User: The target is the acyl-coenzyme A thioesterase THEM4, from bacteria, possibly just one domain of it, and the binder is a nanobody.

Target sequence: MESSFECRDDYEGYPGQLHGGVIAMLLDGVMTNCLFATGRVAVTAELGIRYLHPVRTNVPALVRARVERARTRLQIVVAELIQDGKVKARASAKFLEASKPRSPQAPKPKAPSVNG

Starting nanobody: QVQLQESGGGLVQAGGSLRLSCAASGRTSSINQMGWFRQAPGKEREFVATIFLGFGPPYYTDSVKGRFTISRDNAKNTVYLQMNSLKPDDTAVYYCAALDVSLFSSGNGNYFDYWGQGTQVTVSS

What does the site look like?

Expert: It is largely nonpolar. A helical stretch of the target presents V22, M25, L26, G29, V30, F36 and A37, along with polar T32 and N33. Strand residues M1, S3, F5 and V41 and loop residue Y11 adjoin it. The nanobody reaches this surface mainly through CDR2 and CDR3, while its framework F47 lies against target F36 and A37. Numbering runs sequentially along each chain and follows no antibody scheme. All structures and binding effects here are computed, and would take experiments to confirm.

User: With the starting nanobody as the current lead, should Q33R+F112Y be considered a predicted gain-of-binding mutant?

Expert: No, it is predicted to lose a great deal of binding. In the lead, Q33 of CDR1 only grazes target N33, and F112 of CDR3 rests on target F36. The mutant adds a long cation at one position and a hydroxyl at the other, and has no reliable pose. Either mutation could be responsible.

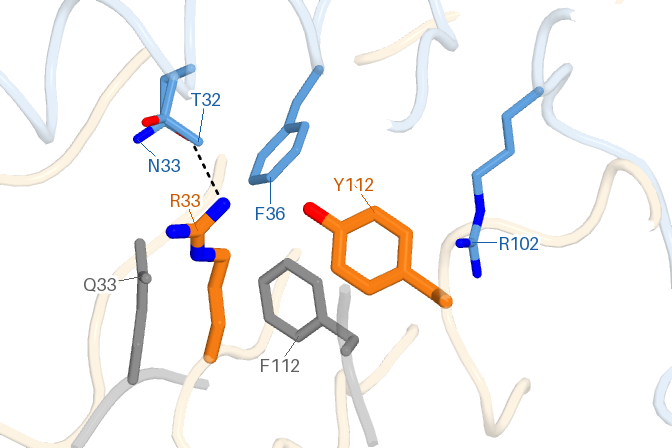
Q33R+F112Y near target T32, N33, F36 and R102, with old side chains in gray, new ones in orange and target residues in blue. In every panel, a dashed line is a polar contact in that particular model; the text follows the consensus of the predictions, so the two can differ.

User: Evaluate Y59N+N108R: is it expected to be a better binder, a worse one, or equivalent?

Expert: Much worse, by prediction. Y59 of CDR2 covers target M1, S3, G29, V30 and N33 and hydrogen-bonds to the V30 backbone, while N108 of CDR3 touches target R102. Asparagine is probably too small to replace the ring, and arginine might repel R102, but the mutant's placement is too uncertain to tell.

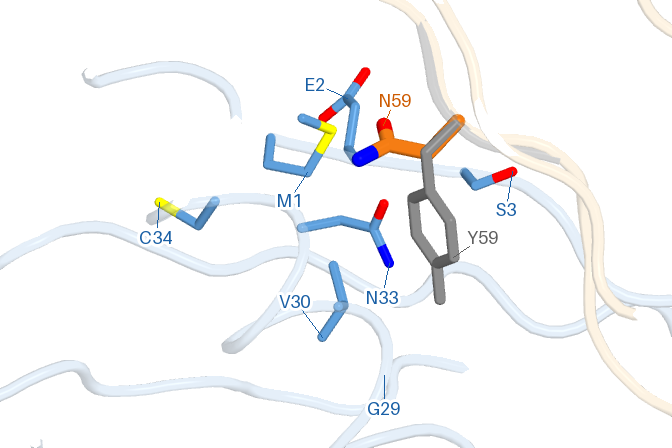
Y59N overlaid on the lead's pose, with target M1, S3, G29, V30 and N33.

User: Does T50L+F55V favour or disfavour predicted binding?

Expert: It strongly disfavours it, and no convincing complex emerges. Both positions are in CDR2. T50 hydrogen-bonds to target N33, which a leucine side chain cannot do. F55 sits against a hydrophobic cluster of target F5, Y11, V22, M25 and L26, which valine is likely too short to span.

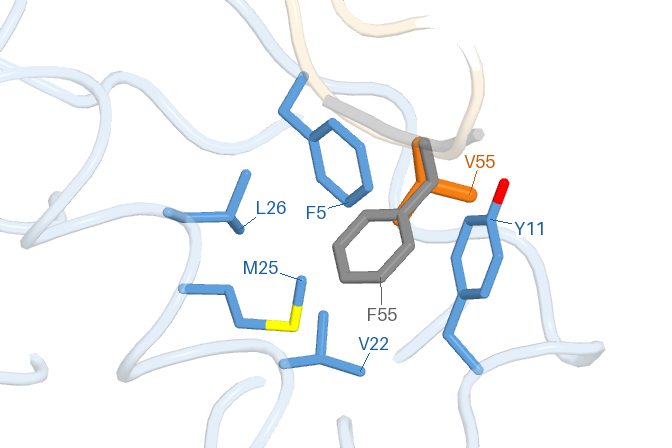
F55V superimposed on the lead's pose, among target F5, Y11, V22, M25 and L26.

User: How does F55Q+N110L stack up against the current lead?

Expert: Behind it on predicted binding. Glutamine offers a polar amide to the cluster that held the F55 ring, a plausible mismatch. Leucine replaces N110 of CDR3, which touches target T32. With no dependable pose, their effects can't be separated.

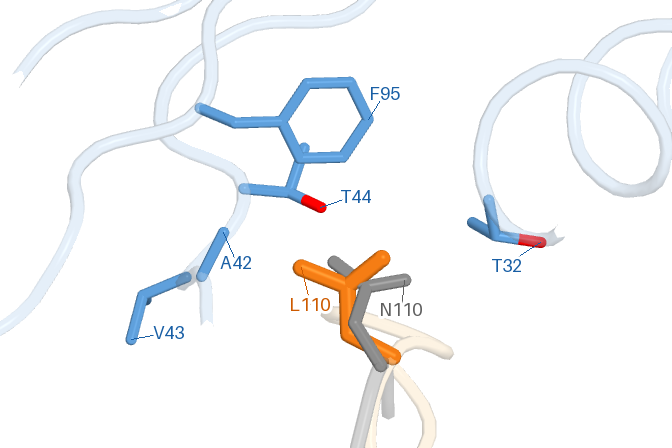
N110L beside target T32, A42, V43, T44 and F95.

User: Would F55L+Y59P be expected to gain binding?

Expert: No, the predicted loss is large, and the mutant finds no clear seat on the target. Leucine keeps position 55 hydrophobic but offers target F5 and its neighbours less surface. Proline removes the Y59 ring from target G29 and V30 and constrains the binder's backbone. This says little about leucine alone.

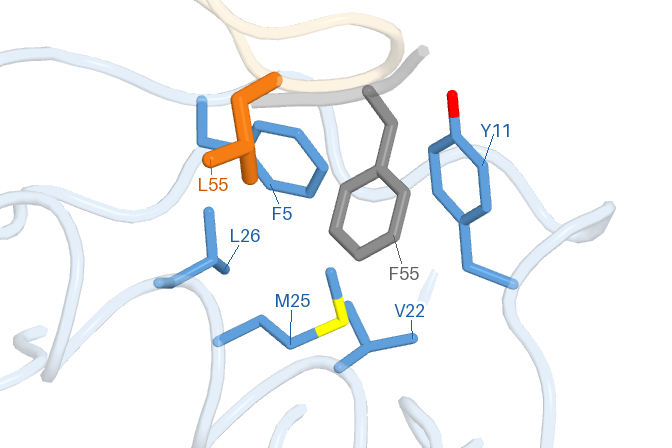
F55L placed on the lead's pose, with target F5, Y11, V22, M25 and L26.

User: Is T50D+Y111A modelled as better, worse or equivalent?

Expert: A far worse binder in the model, with its position unresolved. Aspartate puts a charge where T50 bonds to target N33, which may be costly in an interface. Alanine removes the CDR3 ring that leans on target V41. Neither mutation is isolated here.

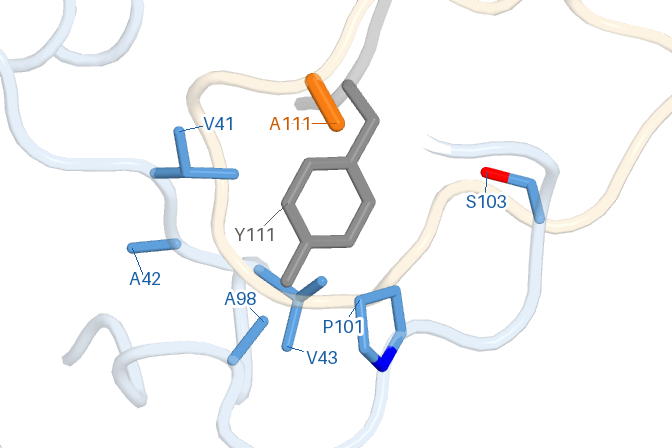
Y111A overlaid on the lead's pose, near target V41, A42 and V43.

User: Does Y59D alone help or hurt?

Expert: It hurts predicted binding badly, leaving no trustworthy pose. This single mutation shows that position 59 matters. Target G29 has no side chain, so it leaves room for a flat ring to lie on the helix beside V30. A short carboxylate presumably covers that surface poorly and resists leaving water.

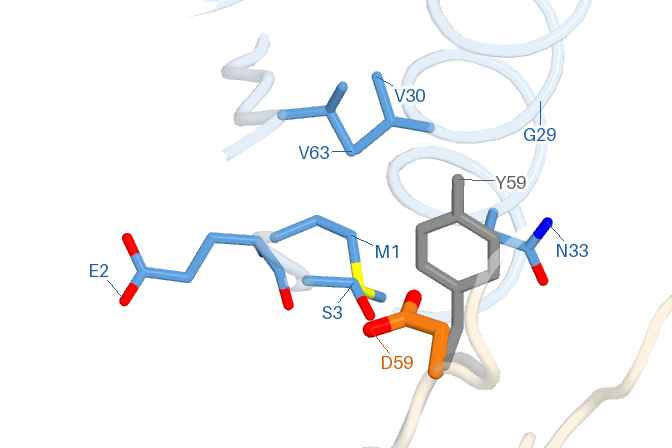
Y59D superimposed on the lead's pose, with target M1, S3, G29, V30 and N33.

User: Where does Y59K+N110Y stand against the current lead?

Expert: Far behind in the predictions. Lysine trades the ring over target G29 and V30 for a flexible, charged chain, and tyrosine adds bulk where N110 meets target T32. The new contacts can't be established, though losing the ring at 59 again is a likely contributor.

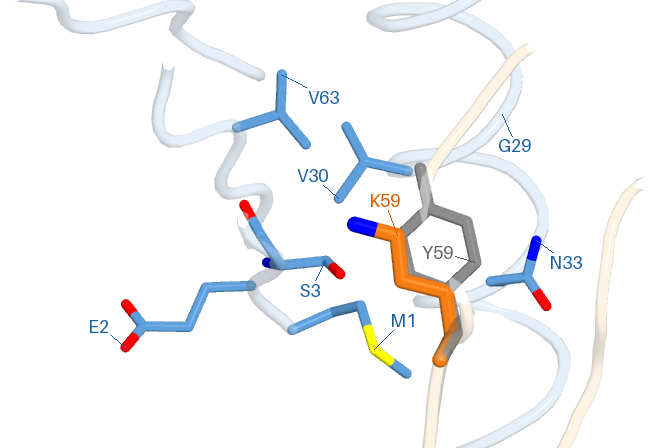
Y59K placed on the lead's pose, near target M1, S3, G29, V30 and N33.

User: Should P57D+N110V count as a predicted gain?

Expert: No, it is computed to lose heavily and has no well-defined pose. P57 of CDR2 nestles against target S3, F5 and L26, a mostly greasy spot that seems ill suited to aspartate. Valine also removes the N110 amide near target T32, so the cause stays open.

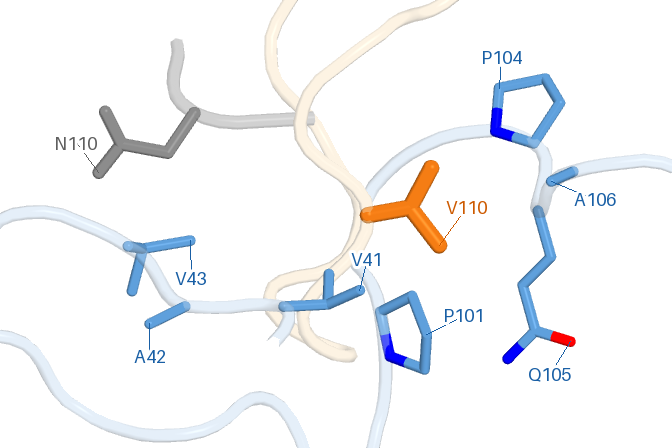
N110V overlaid on the lead's pose, near target V41, A42, V43 and Q105.

User: Evaluate F112Y by itself: better, worse or equivalent?

Expert: It is predicted to be a much worse binder. The lead pairs F112 with target F36, and a single added hydroxyl leaves the complex undetermined. Perhaps that group has no room or no polar partner. This mutation could account for the Q33R+F112Y result without Q33R.

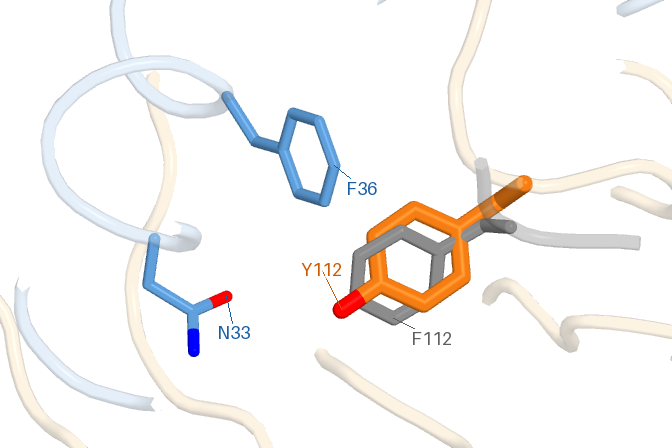
F112Y next to target N33 and F36.

User: Do the predictions favour or disfavour P57M+Y59F?

Expert: They favour it for binding, and it becomes the current lead. The pose shifts, but M57 still meets target S3, F5 and L26, and F59 still covers target M1, S3, G29, V30 and N33. The hydrogen bond to the V30 backbone is gone, suggesting that the ring matters more than its hydroxyl. Flexible methionine may mould well to F5 and L26, though neither mutation can take sole credit.

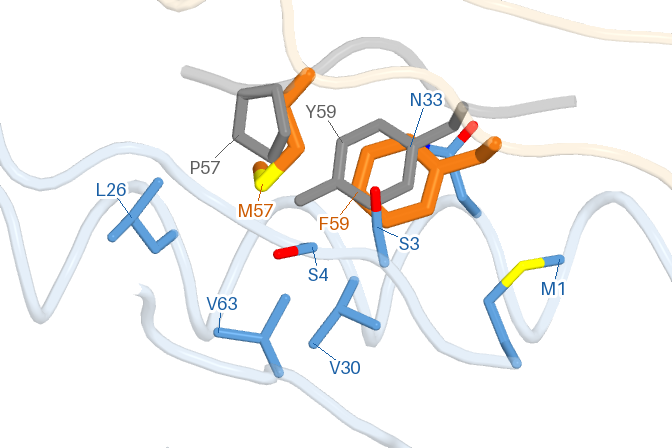
P57M+Y59F with target M1, S3, L26, V30, N33 and V63.

User: How does M57Y+F112D compare with the current lead?

Expert: Its expected binding falls far behind, with no credible pose. Tyrosine may be too bulky where M57 meets target S3, F5 and L26. Aspartate swaps the aromatic partner of target F36 for a charge, which is suspect since even tyrosine fares poorly at 112.

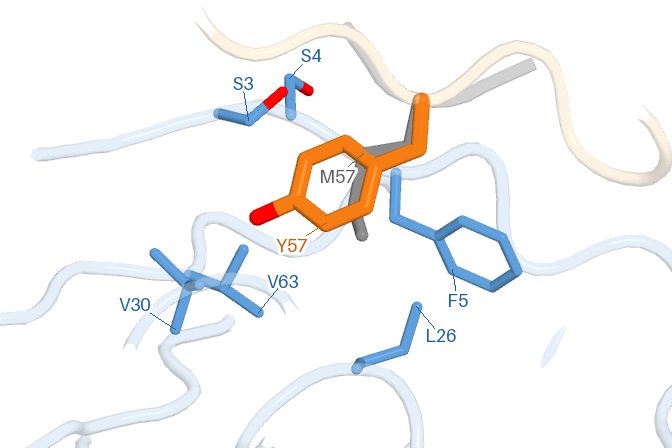
M57Y superimposed on the lead's pose, with target S3, F5, L26, V30 and V63.

User: Is T50F predicted to gain binding?

Expert: No, it shows a large predicted loss and can't be placed with confidence. Phenylalanine gives up threonine's hydrogen bond to target N33 and needs much more room. Together with the leucine and aspartate mutants, this suggests that position 50 suits a small, neutral, polar side chain.

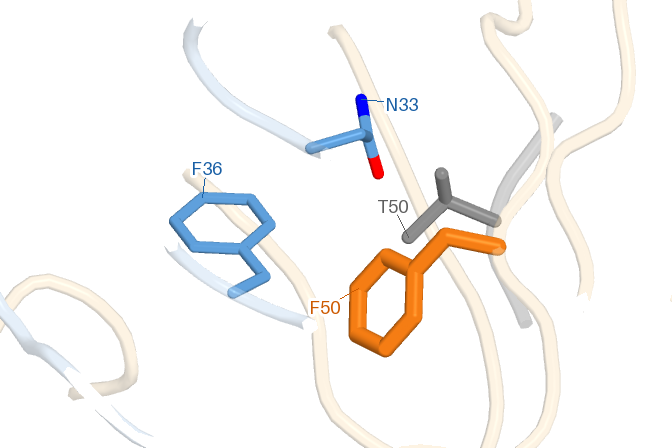
T50F beside target N33 and F36.

User: What is the verdict on Y111R: better, worse or equivalent?

Expert: A better binder by prediction, so it takes over as the current lead. Before the mutation, Y111 only brushes target F36 and V41. Afterwards the pose shifts and R111 lies against V41, plausibly through its long aliphatic stem. It also comes near the like charge of target R102, so the contacts explain the gain only partly.

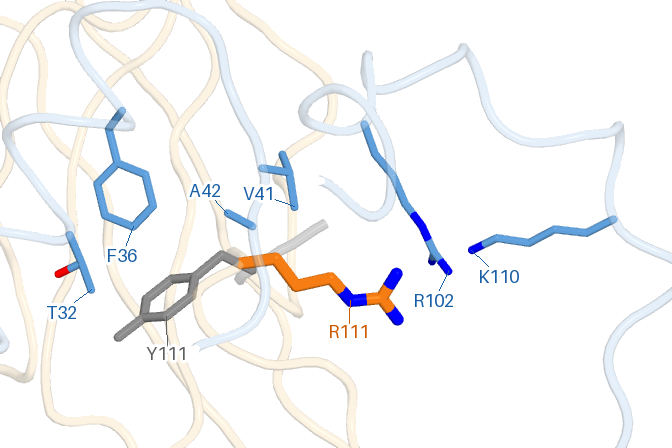
Y111R near target T32, F36, V41, A42 and R102.

User: Does F52M+N108R favour or disfavour modelled binding?

Expert: It favours it, and this mutant becomes the current lead. In CDR2, M52 lies over target G29 as F52 did. N108 has no lasting target contact by this stage, and R108 just skims target V43. The pose moves again, bringing binder L99 onto target F36, so the benefit may be indirect and can't be assigned to either mutation. N108R also appears in the poor Y59N+N108R mutant, which points toward Y59N as the problem there.

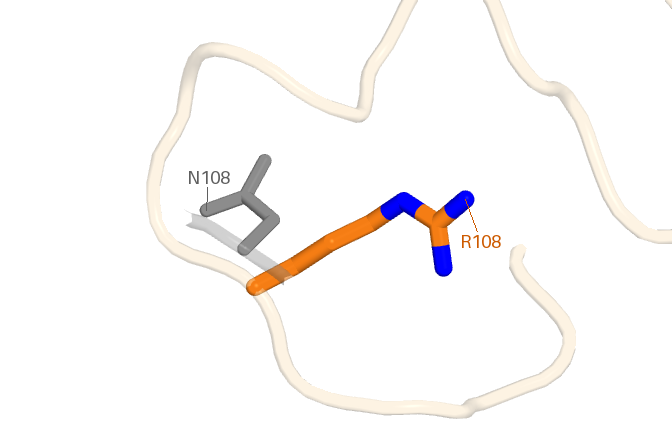
N108R, with no target residue near enough to be drawn.

User: Which design is best overall?

Expert: The one carrying F52M+P57M+Y59F+N108R+Y111R. It is predicted to bind far better than the start, with a confidently modelled interface.

Its sequence: QVQLQESGGGLVQAGGSLRLSCAASGRTSSINQMGWFRQAPGKEREFVATIMLGFGMPFYTDSVKGRFTISRDNAKNTVYLQMNSLKPDDTAVYYCAALDVSLFSSGRGNRFDYWGQGTQVTVSS

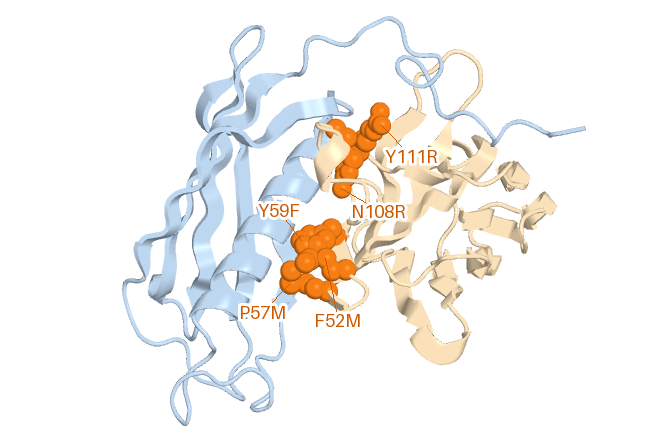
The whole final complex, with the target in pale blue, the binder in pale orange and side chains that differ from the start as orange spheres.

User: So what does this target want from a binder?

Expert: The predictions favour a nonpolar CDR2 face: F55 in the cluster around target F5 and L26, an aromatic ring at 59 over target G29 and V30, and methionines at 52 and 57. The methionines and F55 are supported only by paired mutations. Target F36 is best served by phenylalanine at 112, joined by binder F47, L99 and N110, while arginine suits 111 beside target V41.

Polar contacts complete the best model. Binder T50 and Q33 hydrogen-bond to target N33, the P58 backbone to target S3, and N110 to the backbone of target A42.

The predictions argue most directly against aspartate in place of the ring at 59, a hydroxyl on F112 and a bulky ring at 50. Less certainly, they discourage shrinking F55, putting aspartate or tyrosine at 57, and replacing N110 with a hydrophobic residue.